Substitutions in a minibinder against a Pelotomaculum propionicicum protein

The binder covers a largely nonpolar surface, formed by several helices, nearby loops and the C-terminal tail, on the heavy-metal chelation domain-containing protein of Pelotomaculum propionicicum. Every structure and binding effect described here is a computational prediction, not a measurement.

Target sequence: MPVGQLAKHIKSWNFFDAAIGLAAINSVINTPERIKQLSGIAASDHKQISVFDYFADMIKGKNVAVIGHFPGLEKLAESCQLSILDRLPKAGDYPDPACEYILPTQDFVFITASTLVNKTLPRLLELSRNAFTVLWGPSTPMTPVLFNYGIDMLYGTVVVAQQSTRQSVEEGGTRSTFEQVSAYKVSLETNKRVKIF

Starting binder, a helical design of 88 residues: SDELLEIIYDLLKYSIGLFLVFEYPDDIEDEGIKIESIEDVEEFLGDDGEELMEFLLEESEDMSIEDIAEFFSSSLSSFFKEEIKKRR

In silico complex, binder last:
Amino acid sequence: MPVGQLAKHIKSWNFFDAAIGLAAINSVINTPERIKQLSGIAASDHKQISVFDYFADMIKGKNVAVIGHFPGLEKLAESCQLSILDRLPKAGDYPDPACEYILPTQDFVFITASTLVNKTLPRLLELSRNAFTVLWGPSTPMTPVLFNYGIDMLYGTVVVAQQSTRQSVEEGGTRSTFEQVSAYKVSLETNKRVKIF
Amino acid sequence: SDELLEIIYDLLKYSIGLFLVFEYPDDIEDEGIKIESIEDVEEFLGDDGEELMEFLLEESEDMSIEDIAEFFSSSLSSFFKEEIKKRR
């Protein structure tokens, strides 16, 4: 790709355009059929718990950093050495300066997928290279391609659309069909052998 | 940064590979086309496919979300059908 065309693409990947681009990518990648192929089980059969509950026993007594916001996260500080880095930088490619000092010494690092939107993910991954690193949140692209970048686990969401039939009781009776949408928490780990397609 | 762009392009190429494998499985198999890696997707796209991807990104900059989805779907479907035909 010519350097001038690359620079043009960088200019179009701003916060708003990046969020739209990520949503479009995830609409193709994060499907029930794909997650079943990659993980071996249906999206609805994955444990429906938070990523932090999934890791609760593994992080006990460990140095843990979380980049992103999650309600009730402060409770984890009762069982681990928790650092919460939830401030987003102003326009730019660099994370909160505190990450430079905190992340290199962590056992576990949880990084919200919105860091693809605010463009801080590459630096965060480099700083977290000594930790078990989890990319999490509903914006997480659920693809093994990301394991090439120092991510050990993906913890995201897949939406399943189902048609339902309903019959109401009235004089004459009626039948209707509507679409029911369910969101399931799903995970992928780096050490599983899977075909990426 | 260059690192972020690399991640984004790999995600886009992965999305294209999924589209090829799941929307055109018989055409891919009948023509002996292998889509098993990102490198296979890059080979399928060629310079023309990469130019189309750049064009779509530029033209969609001012579109609504609904218009972007329709624009990408129709443009890529036409390109993929043409590329599969060329390999017959």

Round 1 puts glutamate in place of both Leu4 and Asp10, and asparagine in place of Glu36. Leu4 rests against target Lys119 and Pro122, Asp10 hydrogen-bonds to target Tyr149, and Glu36 grazes the target's tail. Computed against the starting design, the combination is negative for binding. No reliable pose emerges; lost nonpolar packing at position 4 may contribute, but the effects cannot be separated.

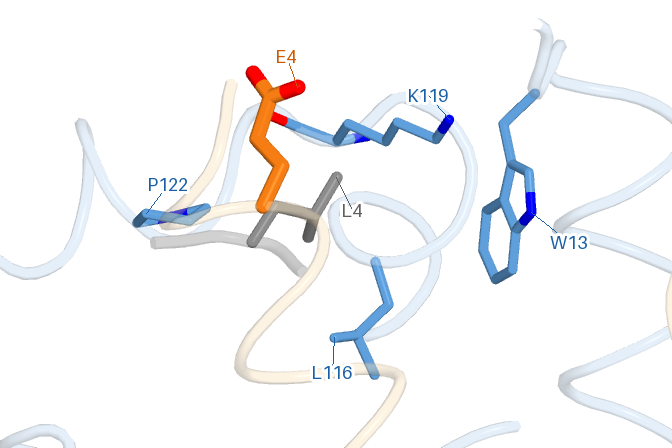
Glutamate in place of Leu4 near target Trp13, Leu116, Lys119 and Pro122, with the old side chain gray, the new one orange and target residues blue. Only one of the repeated predictions is pictured each time, with dashes for its possible hydrogen bonds; the text goes by what most predictions agree on, which may be fewer bonds.

Round 2 tries tryptophan in place of Ile38, which touches target Val145 and Ile196 from helix 3. This form is predicted to perform worse than the working design. Its placement is uncertain, and the indole may be too bulky here.

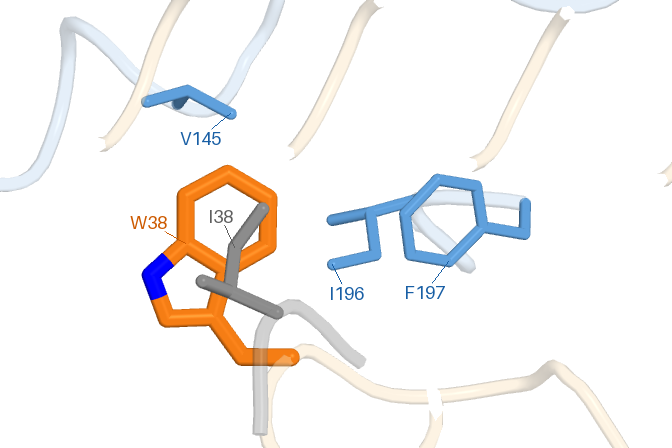
Tryptophan in place of Ile38, with target Val145, Ile196 and Phe197.

Round 3 puts leucine in place of Gly17, a helix 1 residue that just brushes target Phe197. Carrying it, the binder is expected to be far weaker. No dependable pose results, suggesting that glycine leaves room needed for close packing.

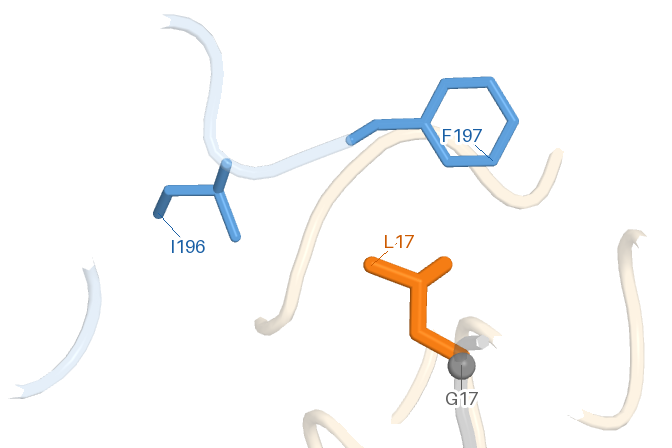
Leucine in place of Gly17, with target Ile196 and Phe197.

Round 4 combines phenylalanine in place of Tyr9 with leucine in place of both Gly17 and Val21. Tyr9 has no lasting target contact, while the other two skim target Phe197. In the model, these render the binder far less sticky. The pose is unresolved, and Leu17 alone could account for the loss.

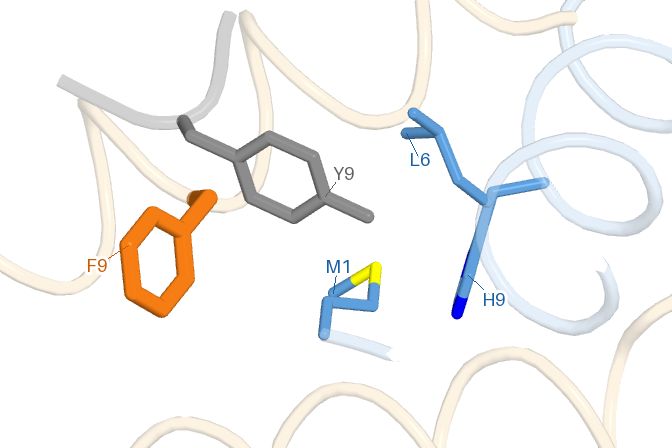
Phenylalanine in place of Tyr9, overlaid on the earlier pose near target Met1, Leu6 and His9.

Round 5 tries tyrosine in place of Gly17, beside target Phe197. The computed effect is negative for binding, with no settled pose. Both replacements suggest crowding, although size alone cannot explain why tyrosine costs less than leucine.

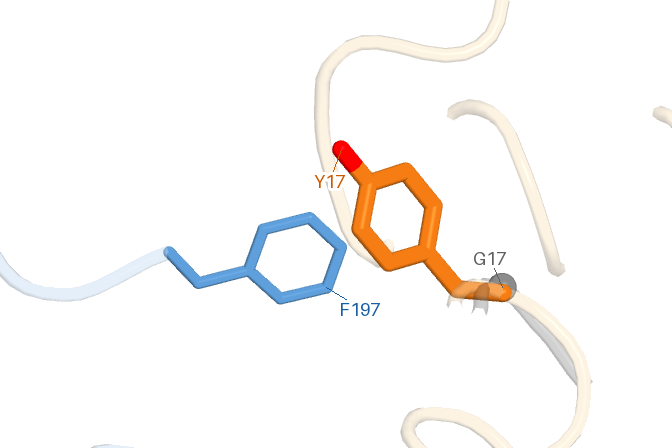
Tyrosine in place of Gly17, with target Phe197.

Round 6 puts lysine in place of Ser73, a helix 5 residue without persistent target contact. This form is predicted to perform better and becomes the working design. Lys73 makes no stable contact either, but the pose shifts: binder Ile65 and Ile68 reach target Ala23 and Ala24, respectively, while binder Phe22 leaves target Arg34. The benefit may come indirectly from reseating helix 5.

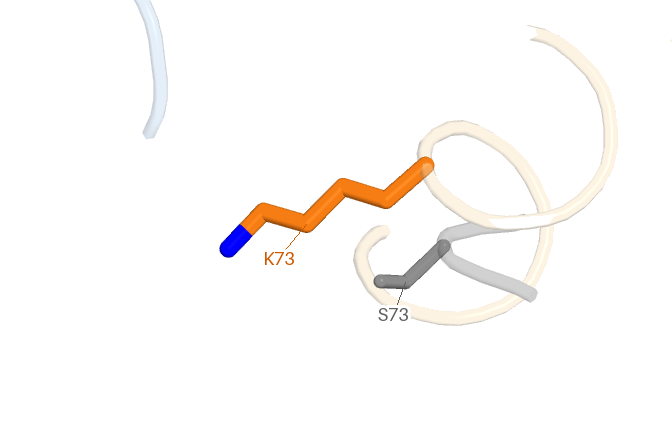
Lysine in place of Ser73, with no target residue near enough to draw.

Round 7 tries arginine in place of Leu11, which sits in helix 1 against target Ile25, Pro141 and Leu146. Carrying arginine, the binder is expected to be far weaker. It finds no reliable pose, probably because burying a charge among nonpolar side chains is costly.

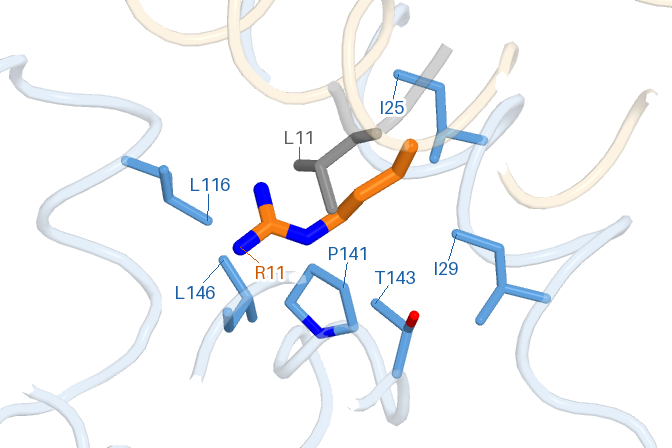
Arginine in place of Leu11, overlaid on the earlier pose near target Ile25, Pro141 and Leu146.

Round 8 puts lysine in place of Glu83, which makes no regular target contact from helix 5. This renders the modelled binder stickier and is carried forward. Lys83 also stays unengaged, but binder Phe72 gains target Ala24 and Val28, while binder Asp10 and Ile65 lose packing with target Val145 and Ala23, respectively. Reducing the binder's considerable negative charge may help, though no direct contact explains the gain.

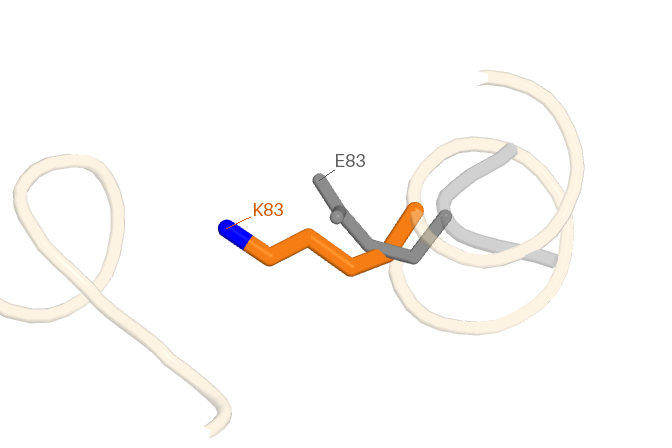
Lysine in place of Glu83, with the old binder overlaid on the new pose and no target residue near enough to draw.

Round 9 tests arginine in place of Leu11 in the updated design, where leucine still meets target Ile25, Pro141 and Leu146. The computed effect is strongly negative for binding. The pose is again undefined, so the added lysines apparently do not offset the buried charge.

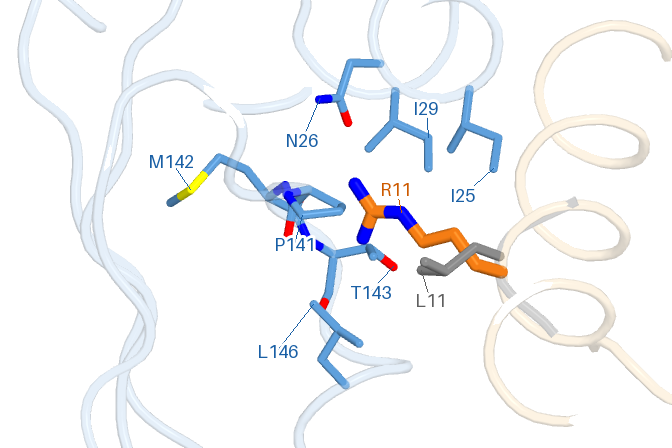
Arginine in place of Leu11, overlaid on the earlier pose near target Ile25, Asn26, Pro141 and Leu146.

Round 10 tries asparagine in place of Glu3, which lies against target Pro122 at the start of helix 1. This form is predicted to perform worse than the working design. Asn3 keeps that contact, so the contacts offer no explanation; asparagine's lower helix propensity is one possibility.

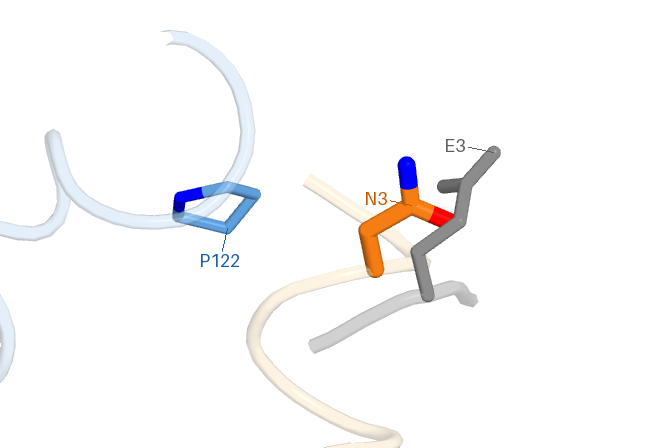
Asparagine in place of Glu3, with target Pro122.

Round 11 puts valine in place of Ile7, a helix 1 residue leaning on target Tyr149. Carrying valine, the binder is expected to be far weaker. Val7 still touches the tyrosine, but binder Ser15 loses target Ile29. Removing one carbon may loosen the fit further along the helix.

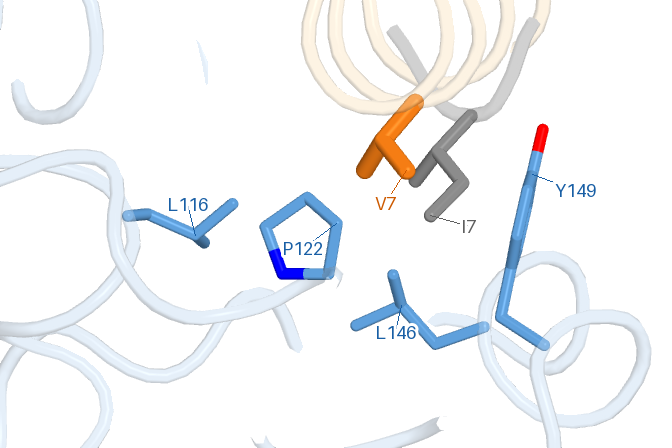
Valine in place of Ile7, with target Leu116, Pro122, Leu146 and Tyr149.

Round 12 tries leucine in place of Val41, which meets target Phe197 from helix 3. This renders the modelled binder less sticky. Leu41 keeps the contact and binder Ile38 joins it, but binder Leu12 and Phe72 lose target Ile25 and Val28, respectively. The longer side chain may lever other parts of the interface apart.

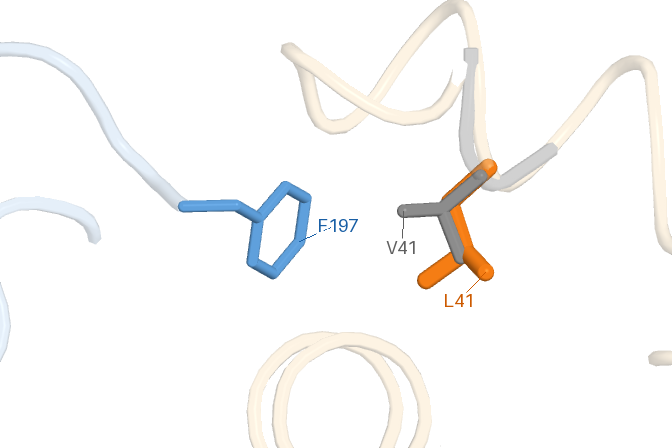
Leucine in place of Val41, with target Phe197.

Round 13 combines isoleucine in place of Leu4 with lysine in place of both Met53 and Glu70. Leu4 touches target Leu116, Lys119 and Pro122; the others, in helices 4 and 5, have no consistent target partner. Computed against the working design, the set is positive for binding and is kept. Ile4 retains the same neighbors. Either its shape or the added positive charge could help, and no substitution can be credited alone.

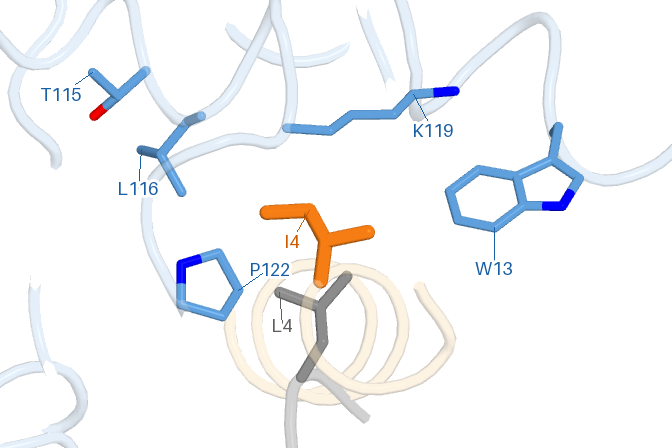
Isoleucine in place of Leu4, with target Leu116, Lys119 and Pro122.

Round 14 puts lysine in place of Leu5, phenylalanine in place of Tyr14 and tryptophan in place of Glu54. Leu5 touches target Trp13, and Glu54 forms a salt bridge with target Lys11. Tyr14 nestles among target Ile29, Thr143, Val145, Ile196 and Phe197, hydrogen-bonding to target Arg34 and the Ile196 backbone. This form is predicted to perform far worse. Lys5 and Phe14 keep their packing partners, but the hydrogen bonds and salt bridge vanish. The pose shifts, binder Leu12 loses target Ile25, and binder Ile38 trades target Ile196 for Val145. The missing polar interactions are plausible causes, though none is isolated.

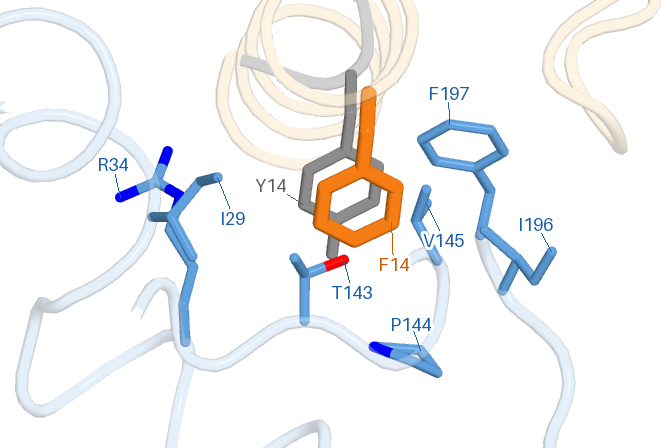
Phenylalanine in place of Tyr14, with target Ile29, Arg34, Thr143, Ile196 and Phe197.

Round 15 puts proline in place of Leu12, arginine in place of Glu36 and glutamate in place of Phe72. Leu12 contacts target Phe16 and Ile25, Glu36 grazes the target's tail from a loop, and Phe72 covers target Ala24 and Val28. Carrying these, the binder is expected to be far weaker. No clear pose forms; proline could disrupt helix 1, and glutamate is poorly suited to a nonpolar patch.

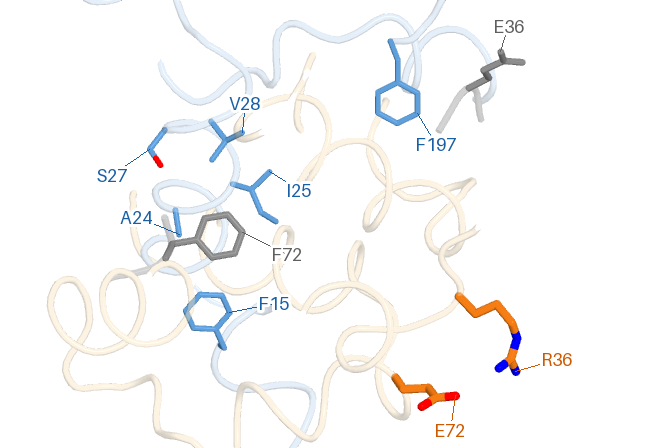
Glutamate in place of Phe72 and arginine in place of Glu36, overlaid on the earlier pose with target Ala24, Val28 and Phe197.

Round 16 puts leucine in place of Ile4, phenylalanine in place of Leu11 and glutamine in place of Phe72. Ile4 meets target Leu116, Lys119 and Pro122; Leu11 meets target Ile25, Leu116, Pro141 and Leu146; and Phe72 meets target Ala24 and Val28. Together they render the modelled binder far less sticky, with no trustworthy pose. Since earlier designs tolerate Leu4, crowding at position 11 or lost packing at 72 seems the likelier cause.

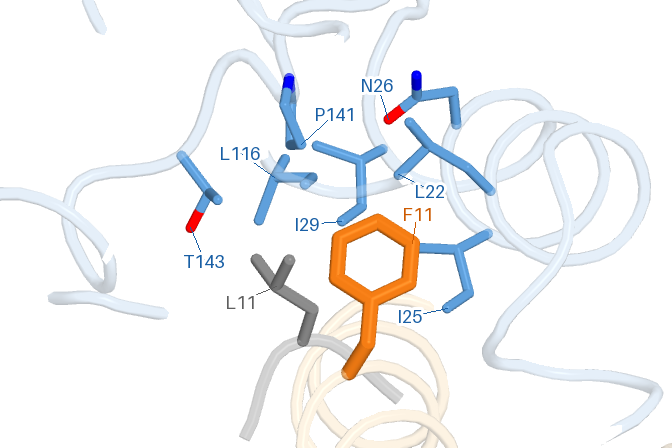
Phenylalanine in place of Leu11, overlaid on the earlier pose near target Ile25, Leu116 and Pro141.

Round 17 tries tryptophan in place of Tyr14, the hydrogen-bond partner of target Arg34 and the Ile196 backbone. The computed effect is strongly negative for binding. Trp14 keeps tyrosine's packing partners, adds target Pro144 and hydrogen-bonds to target Thr143. However, both original hydrogen bonds disappear, and binder Ile38 loses target Ile196. A larger ring apparently cannot make up for a well-placed hydroxyl.

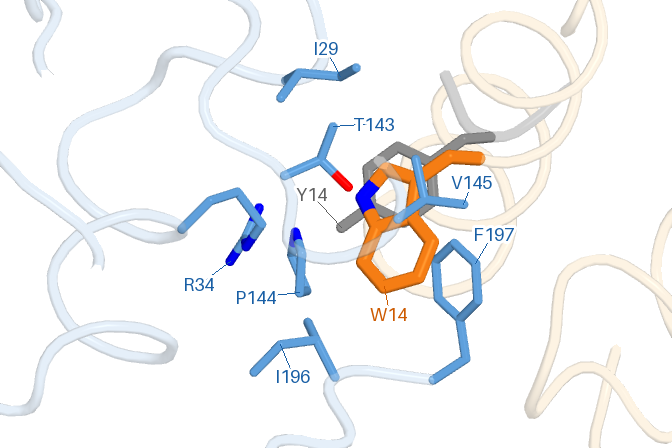
Tryptophan in place of Tyr14, with target Arg34, Thr143, Pro144 and Ile196.

The best design comes from round 13 and is predicted to bind far better than the start, with a confidently modelled interface. It carries Ile4, Lys53, Lys70, Lys73 and Lys83.

Final sequence: SDEILEIIYDLLKYSIGLFLVFEYPDDIEDEGIKIESIEDVEEFLGDDGEELKEFLLEESEDMSIEDIAKFFKSSLSSFFKEKIKKRR

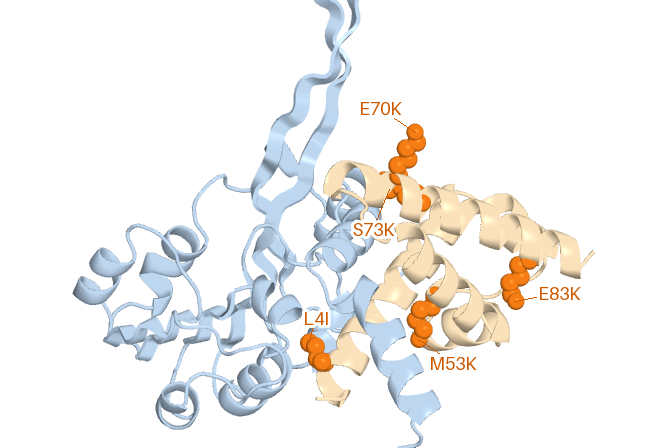
The final complex, with the target pale blue, the binder pale orange and side chains that differ from the start as orange spheres.

The predictions favor an interface built on binder helix 1: a branched nonpolar residue at position 4, isoleucine at 7 against target Tyr149, leucine at 11 in the nonpolar hollow, and glycine at 17. Position 14 favors tyrosine, which both packs and hydrogen-bonds to target Arg34 and the tail. Binder Ile38 and Val41 suit that tail at their present size. In the final model, binder Leu12, Ile68 and Phe72 add nonpolar contacts, Glu54 and Glu58 pair with target Lys11, and binder Lys73 reaches the backbone of target Ser27. The predictions also favor keeping binder Glu3 and placing lysines outside the central interface. They disfavor charge at position 11, added bulk at 17, 38 or 41, a shorter side chain at 7, and loss of the hydroxyl at 14.